# Fitting a nanobody to a helix and strand surface

A surface that mixes hydrocarbon, charged groups and exposed backbone poses a chemical problem: a binder must cover the oily parts without depriving the polar ones of hydrogen bonds. The site studied here, on a YolD-like family protein from Priestia, presented this mixture across a helix, strands and neighbouring loops. All structures were computed, and each outcome was a forecast of how binding would change, not an experimental measurement.

Target sequence: MEQINFTFIKALHTNKQIYLTYYKNGQRITQTGFLQFVDSLGNLFVFIDKVFELKNKMKLSELIDVRFV

Starting nanobody sequence: QVQLQESGGGLVQPGGSLRLSCAASGTGANTDSMGWYRQAPGKERELVASIFRGLPPFYAESVEGRFTISRDNVKNTLYLQMNSLKPEDTAMYYCRDRRTDSWGQGTQVTVSS

Predicted complex (target, then binder):
């Protein structure tokens, strides 16, 4: 099930800081940062984590939750 | 590097219409993840409308129903159709490419009697 909901849409367009939770290697990981952009047709989004400012390409199917800081 | 050039601003009376254009050029330019922002004197720059590939357009509450964002992928050009303009819409309007975090230099819109 896709995890694109109202909070994700709002965070994406407003470029506000979020807590992002996603699956990686069987684990739930939460990071703070920003949504840079989304390609919904390509099952892709890019998240910039606050600590290292690294761009992280992720699949929308790996996304669990988005919350505003 | 993507370069953005806005055009179509000007002076218009309240209730009038303008259509802004933002031409994207350079290596890798596209209109997949772009938006329009505006800044009035003494105010912070604010989101007006934005678009991401595969999602419906998003509008600031203050312009919803009056402004329409669109794009022409052949020309790599983003548009903002502005109808029913109000004096409160007076601002410098900027386009932004979210993939590269690039901004244009802006086009002035002035709504005045």
């Amino acid at each position: 099930m896709e995890q694109i909901n109202f909070t994700f849409i709002k965070a994406l367009h407003t470029n506000k800081q979020i807590y992002l939770t996603y699956y990686k290697n069987g684990q739930r990981i939460t990071q703070t940062g920003f949504l840079q952009f989304v390609d919904s047709l390509g099952n892709l989004f890019v998240f910039i984590d606050k600590v290292f400012e690294l761009k992280n390409k992720m699949k929308l199917s790996e996304l669990i939750d988005v919350r505003f800081v | 590097q993507v370069q953005l050039q806005e055009s179509g601003g000007g002076l218009v009376q309240p209730g009038g219409s303008l259509r802004l254009s933002c031409a994207a050029s350079g290596t890798g330019a596209n209109t997949d993840s772009m938006g329009w922002y505006r800044q009035a004197p003494g105010k912070e720059r604010e989101l007006v409308a934005s678009i991401f590939r595969g999602l419906p357009p998003f509008y600031a509450e203050s312009v919803e129903g009056r402004f329409t964002i669109s794009r022409d992928n052949v020309k790599n050009t983003l548009y903002l159709q502005m109808n029913s303009l109000k004096p409160e819409d007076t601002a410098m309007y900027y386009c932004r490419d979210r993939r590269t975090d690039s901004w244009g230099q802006g086009t002035q819109v002035t709504v005045s009697s």

Residues were numbered sequentially along each chain, not by an antibody convention. Each design was compared with the parent sequence, the best found up to that point.

Initially, the nanobody's framework residue Leu47 and its CDR2 residues Ser50, Phe52 and Phe58 surrounded the target's helical His13. Also in CDR2, Arg53 paired with target Asp39, and Leu55 lay against target Ile9 and Ser40. From CDR3, Arg96, Arg98 and Arg99 reached the target's Asn15 and the strand around Gln36.

## Ser33Gly and Thr100Ser

Together, Ser33Gly and Thr100Ser were predicted to improve binding. In CDR1, Ser33 had grazed target Phe37 and Val38, whereas glycine grazed only Phe37. CDR3 position 100 made no lasting contact with either side chain. The binder's Asp32 settled against Phe37, while its Arg99 lost a backbone hydrogen bond to target Gln36. Trimming residue 33 may have let CDR1 approach more closely, although neither substitution was tested alone. This design became the parent sequence.

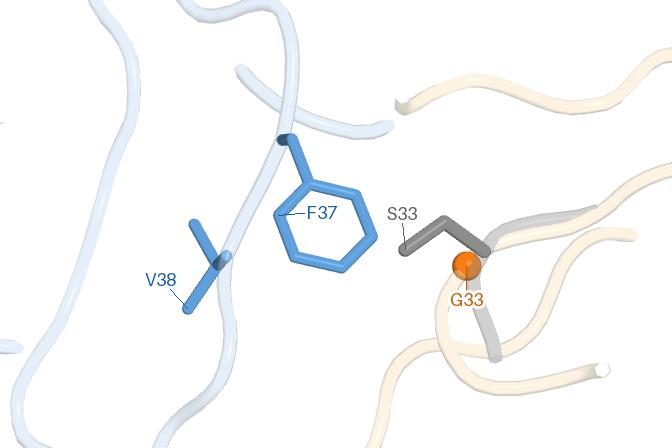
Ser33Gly near target Phe37 and Val38, with the old side chain in gray, the new in orange and target residues in blue. Here and below, any dashes link polar atoms that lie close in one sampled model; the text follows the consensus of the predictions, so the two can differ.

## Arg53Ile and Leu55Arg

Arg53Ile with Leu55Arg was expected to hurt binding severely, and no reliable complex emerged. Arg53 had formed a salt bridge with target Asp39 and packed against Leu41, while Leu55 had covered target Ile4, Ile9 and Ser40. The exchange probably mismatched both positions, removing charge beside an acid and adding it beside hydrocarbon.

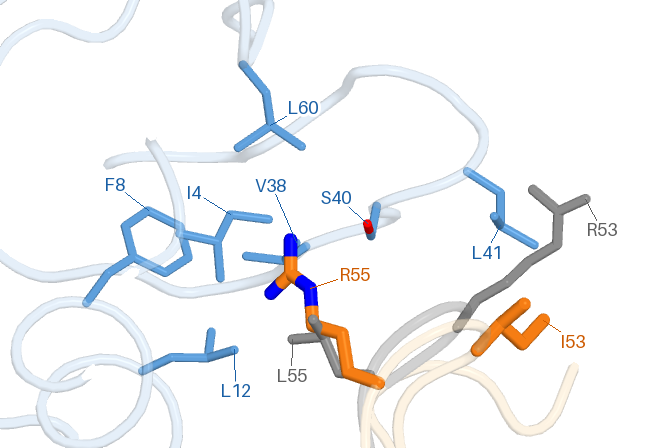
Arg53Ile and Leu55Arg laid onto the parent pose, near target Ile4, Val38, Ser40 and Leu41.

## Ser50Asn and Arg98Tyr

A large impairment was predicted for Ser50Asn with Arg98Tyr. Asn50 retained the serine's hydrogen bond to target His13. Tyr98, however, only brushed target Gln36 and Phe37, where arginine had bonded to the backbone of Leu12, Leu35 and Gln36. The binder's Arg96 also lost its bond to target Asn15. A guanidinium group can donate to several carbonyls at once, which tyrosine cannot, so position 98 seemed the likelier cause.

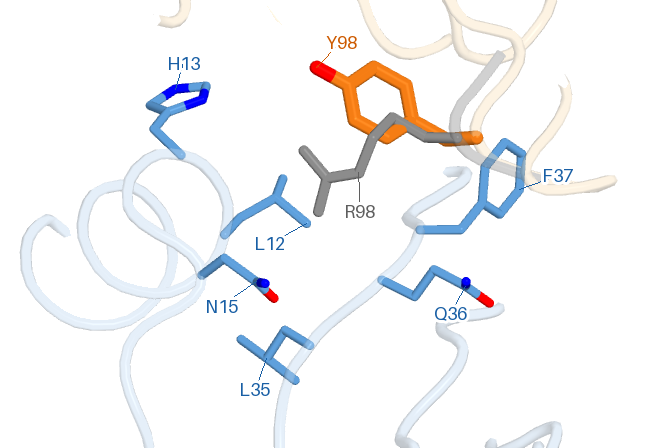
Arg98Tyr near target Leu12, Leu35, Gln36 and Phe37.

## Ser50Phe and Arg98Leu

Ser50Phe and Arg98Leu were predicted to impair binding greatly, leaving the placement of the nanobody uncertain. Neither new side chain could form hydrogen bonds, so the target's His13 and the backbone formerly held by Arg98 presumably lost their partners.

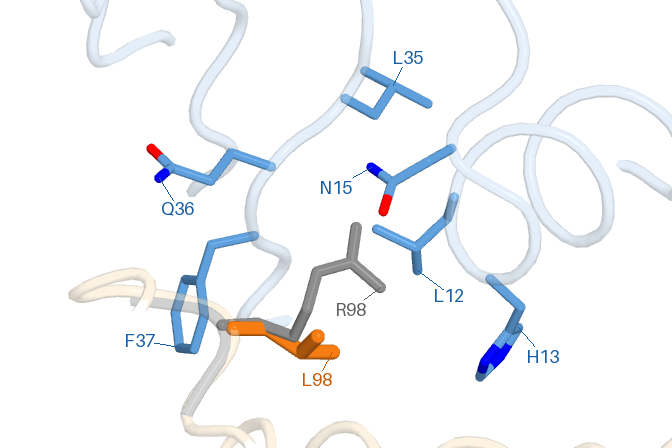
Arg98Leu laid onto the parent pose, near target Leu12, Leu35 and Gln36.

## Arg98Glu and Arg99Leu

This pair, Arg98Glu and Arg99Leu, was expected to hurt. Glu98 bonded to target Gln36 through its own backbone, but the arginine's side-chain bonds disappeared, as did the bond from binder Arg96 to target Asn15. Leu99 still packed against target Phe37 and added a backbone hydrogen bond to target Lys55. The cost plausibly came from offering a carboxylate to carbonyls that needed donors.

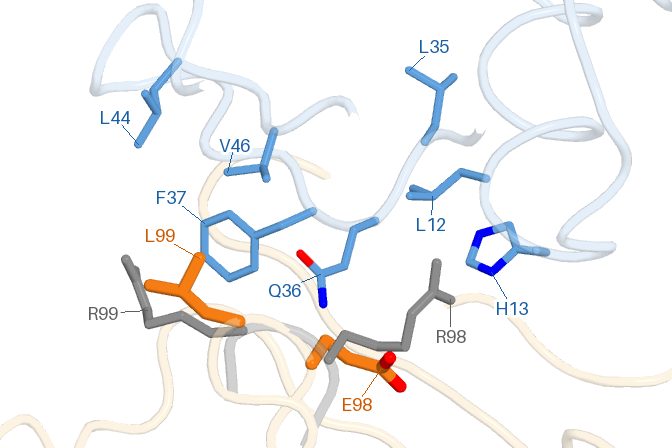
Arg98Glu and Arg99Leu near target Leu12, Leu35, Gln36 and Phe37.

## Phe52Ser and Gly54Asn

With Phe52Ser and Gly54Asn, predicted binding was greatly impaired, and no dependable arrangement was found. The Phe52 ring had rested against target Leu12, His13 and Phe37, a surface that serine was probably too small to cover. Gly54 had only skimmed target Ser40 and Leu41, and the asparagine's contribution remained unclear.

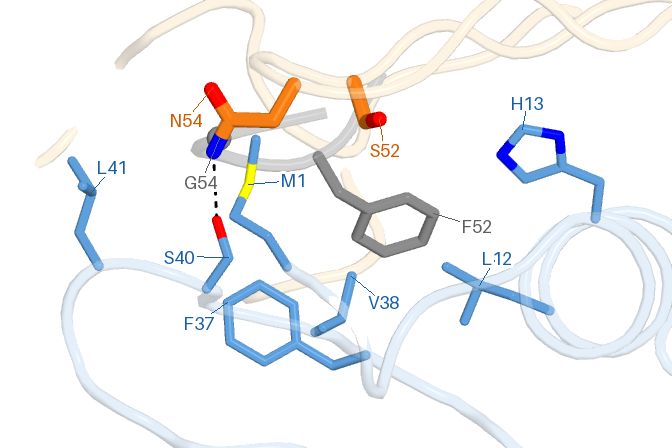
Phe52Ser and Gly54Asn near target Leu12, His13, Phe37, Ser40 and Leu41.

## Gly33Tyr and Ser50Asp

Introducing Gly33Tyr and Ser50Asp was predicted to impair binding. Tyr33 reached far beyond glycine, packing against target Phe37, Val38 and Asp39 and hydrogen bonding to Asp39. Asp50 kept the bond to target His13 and also packed against it. Meanwhile, binder Asp32 left target Phe37, and binder Leu55 left target Ile4. The contacts did not clearly explain the decline, although burying a carboxylate may have been costly.

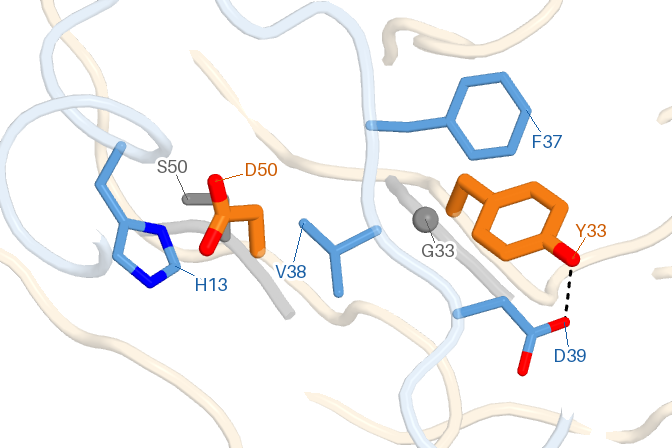
Gly33Tyr and Ser50Asp near target His13, Phe37, Val38 and Asp39.

## Ser50Asn and Phe58Ala

Ser50Asn combined with Phe58Ala was expected to hurt badly, and the complex could not be modelled with confidence. Phe58 had lain across Ile9 and His13 of the target helix, and alanine probably left them uncovered. Asparagine had preserved position 50's bond to His13 earlier, but in another impaired design, so it could also have contributed.

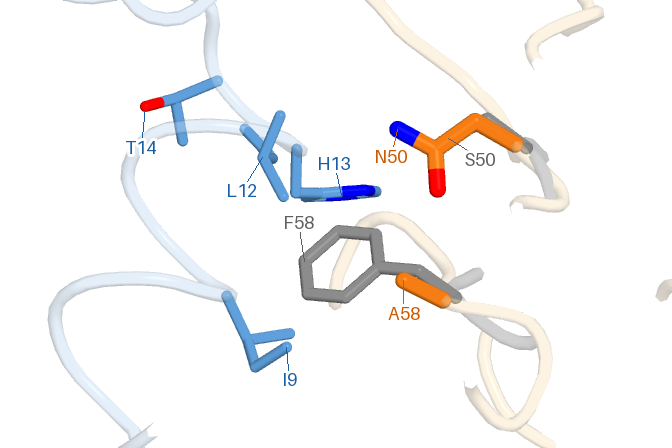
Ser50Asn and Phe58Ala near target Ile9, Leu12 and His13.

## Leu55His and Arg99Ile

The design bearing Leu55His and Arg99Ile was predicted to impair binding sharply. Binder His55 touched target Val38 and hydrogen bonded to Ser40, abandoning the leucine's packing on Ile4 and Ile9. Nearby, binder Arg53 lost its packing on target Asp39 and Leu41 and its backbone bond to Ser40. Ile99 maintained contact with target Phe37 and gained a backbone bond to target Lys55, suggesting that the trouble lay mainly in CDR2.

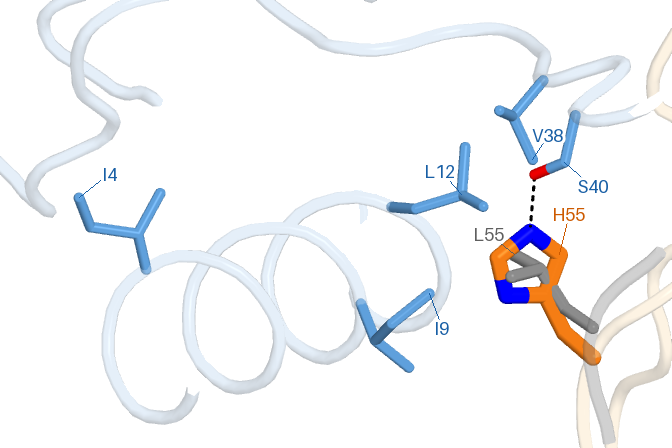
Leu55His near target Ile4, Ile9, Val38 and Ser40.

## Ser50His and Arg98His

Ser50His and Arg98His were expected to hurt considerably and gave no trustworthy structure of the complex. Although histidine can form hydrogen bonds, it may have been too bulky to replace serine beside target His13, and too short to replace arginine at the backbone of target Leu12, Leu35 and Gln36.

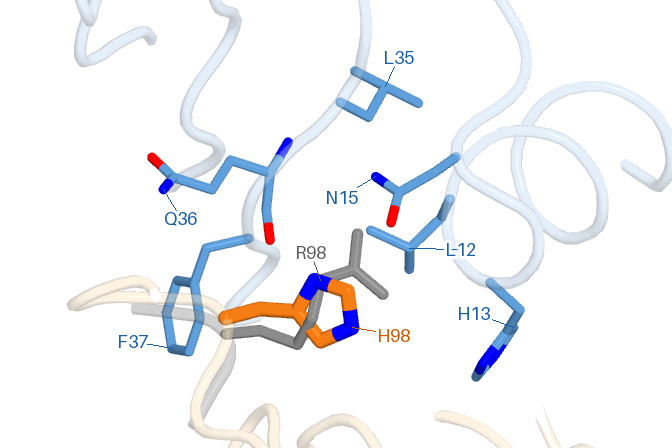
Arg98His laid onto the parent pose, near target Leu12, Leu35 and Gln36.

## Arg53Lys and Phe58Tyr

Binding was predicted to be impaired by Arg53Lys with Phe58Tyr. Lys53 preserved the salt bridge to target Asp39 and the backbone bond to Ser40, but no longer packed against Leu41. Tyr58 covered target Ile9 and His13 as phenylalanine had. Elsewhere, binder Leu55 lost target Ser40, and binder Arg98 lost its bond to the target's Gln36 backbone. Arginine's broad, flat end may therefore have mattered at position 53, beyond its charge.

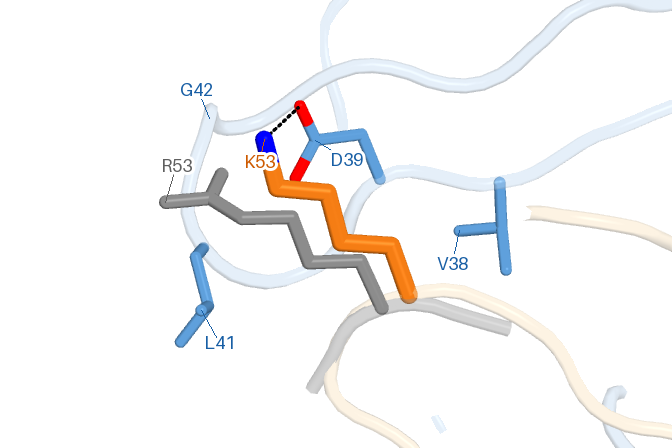
Arg53Lys near target Asp39 and Leu41.

## Phe52Glu and Arg96Tyr

For Phe52Glu with Arg96Tyr, the prediction was a severe impairment, with no well-defined docking. Glutamate brought charge to where a ring had packed against target Leu12, His13 and Phe37, and tyrosine replaced the arginine bonded to target Asn15. Either substitution could have been responsible.

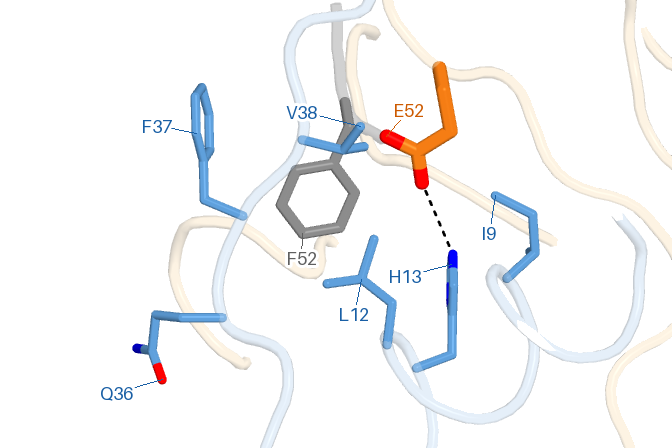
Phe52Glu near target Leu12, His13 and Phe37.

## Phe52Tyr and Leu55Lys

Phe52Tyr and Leu55Lys were expected to do substantial harm, and the nanobody could not be placed reliably. Lysine put a charge where leucine had met target Ile4 and Ile9. Tyrosine kept the ring that had packed on target Leu12, His13 and Phe37, but added a hydroxyl that may have lacked room or a partner.

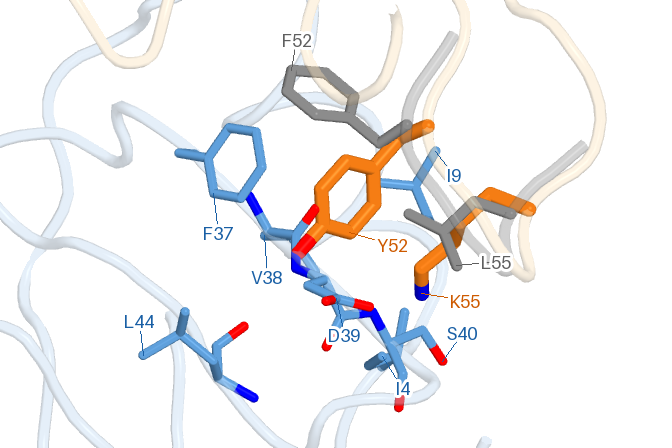
Phe52Tyr and Leu55Lys laid onto the parent pose, near target Ile4, Ile9, Phe37 and Val38.

## Phe52Tyr and Arg99Gly

Pairing Phe52Tyr with Arg99Gly was predicted to impair binding heavily, again without a credible complex. Glycine removed the side chain that had lain against target Phe37 and may have loosened CDR3. The recurrence of Tyr52 strengthened the suspicion that its hydroxyl fitted poorly, without proving it.

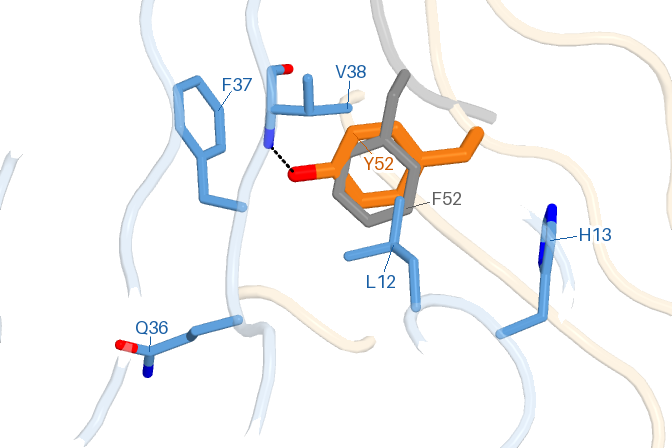
Phe52Tyr near target Leu12, His13, Phe37 and Val38.

## Phe58Tyr and Arg99Leu

Phe58Tyr with Arg99Leu was predicted to improve binding. Tyr58 preserved the packing on target Ile9 and His13. Leu99 replaced arginine against target Phe37 and added a backbone hydrogen bond to target Lys55, perhaps because a compact hydrophobic side chain seated the loop better. Both substitutions had appeared in impaired designs, which now pointed more firmly to their earlier companions, Arg53Lys and Arg98Glu. Their individual benefits remained unresolved, and both passed into the new parent sequence.

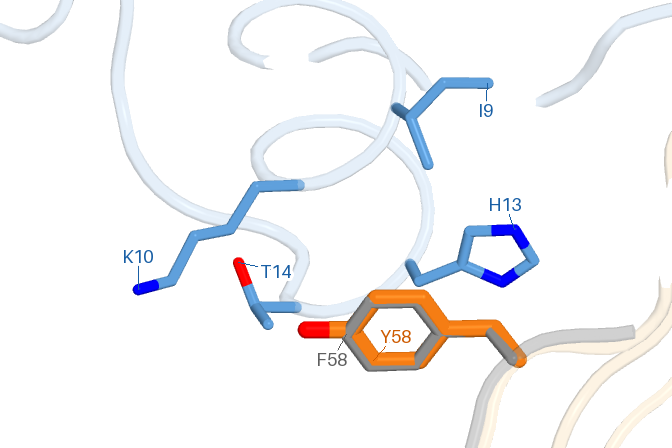
Phe58Tyr near target Ile9, Lys10, His13 and Thr14.

## Phe52Gln and Leu55Val

A steep impairment was predicted from Phe52Gln and Leu55Val. In the parent, Phe52 packed against target Leu12, His13, Phe37 and Val38; glutamine kept only the Leu12 packing and bonded to the Val38 backbone. Val55 reached target Ile9 but no longer Ile4 or Ser40, and binder Tyr58 slipped off Ile9. The new hydrogen bond apparently could not repay the lost packing.

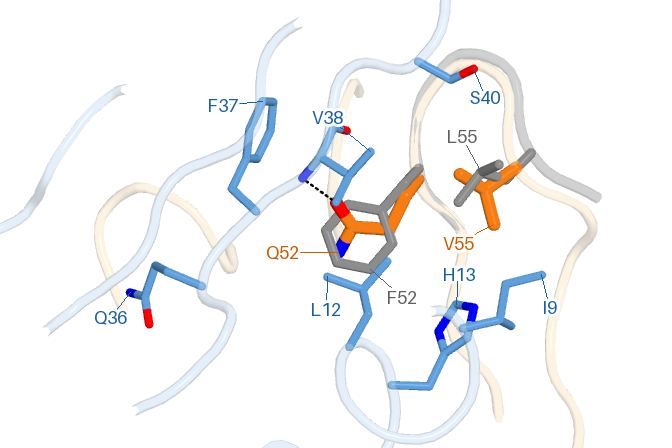
Phe52Gln and Leu55Val near target Ile9, Leu12, His13, Phe37 and Val38.

## Asp32Phe and Tyr58Glu

Asp32Phe and Tyr58Glu were expected to hurt greatly, and the binding orientation became uncertain. Asp32 had touched target Phe37 while lying near the like charge of Asp39. Any relief from removing that repulsion may have been outweighed by replacing the ring over target Ile9 and His13 with a carboxylate, although Phe32 might itself have fitted poorly.

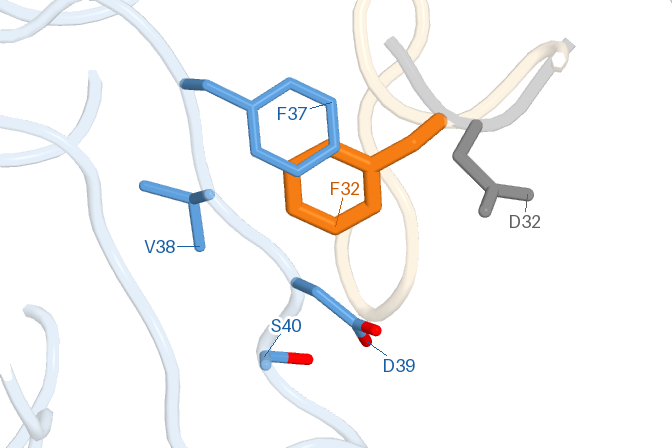
Asp32Phe laid onto the parent pose, near target Phe37, Val38 and Asp39.

## Arg53Ser and Asp101Gly

Arg53Ser and Asp101Gly were predicted to impair binding markedly. Ser53 merely grazed target Ser40, giving up the arginine's backbone bond to it, salt bridge to Asp39 and packing on Leu41. Binder Leu55 also withdrew from target Ile4 and Ser40. CDR3 position 101 only skimmed target Gln36 before and after, so the arginine was probably the greater loss.

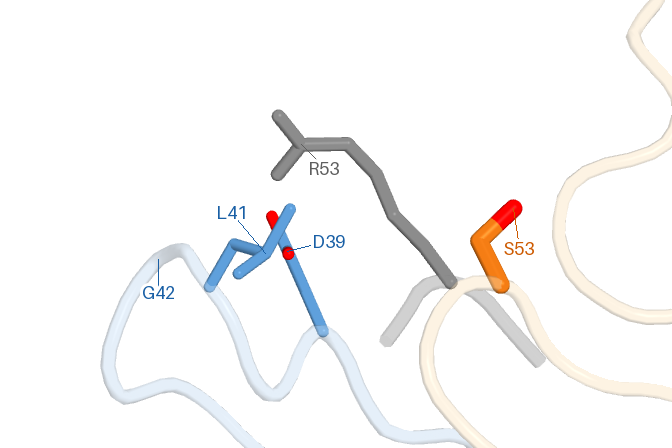
Arg53Ser near target Asp39, Leu41 and Gly42.

## The resulting nanobody

The best design carried Ser33Gly, Thr100Ser, Phe58Tyr and Arg99Leu. It was predicted to bind far better than the starting nanobody, through a confidently modelled interface.

Final sequence: QVQLQESGGGLVQPGGSLRLSCAASGTGANTDGMGWYRQAPGKERELVASIFRGLPPYYAESVEGRFTISRDNVKNTLYLQMNSLKPEDTAMYYCRDRLSDSWGQGTQVTVSS

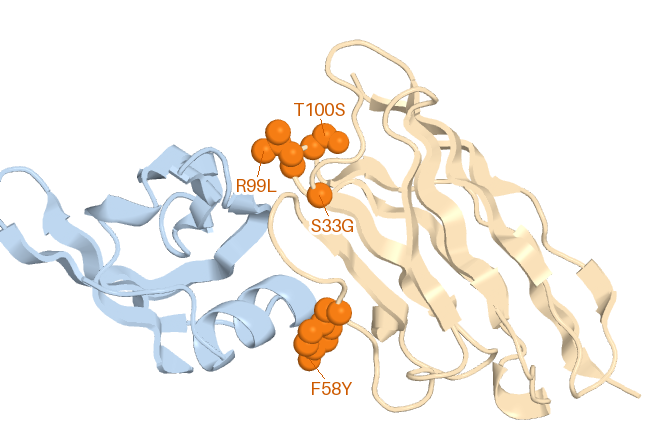
The whole final complex, with the target in pale blue, the binder in pale orange and side chains that differ from the start as orange spheres.

## What this target wants from a binder

The predictions favored a hydrophobic centre built from CDR2: phenylalanine at 52 against target Leu12, His13, Phe37 and Val38, leucine at 55 against target Ile4 and Ile9, and an aromatic ring at 58 over the helix. A small serine at 50 supplied a hydrogen bond to target His13, with framework Leu47 alongside.

Around this centre, they favored arginine at 53 for target Asp39 and Leu41, and at 98 for the target backbone at Leu12, Leu35 and Gln36, with binder Arg96 bonding to target Asn15. Position 99 accepted leucine against target Phe37, and the best design kept position 33 minimal.

Because substitutions came in pairs, these preferences remained inferences. The computed outcomes argued against enlarging residue 50, placing polar groups at 52 or 55, removing the ring at 58, or replacing the arginines at 53 and 98, even with lysine at 53.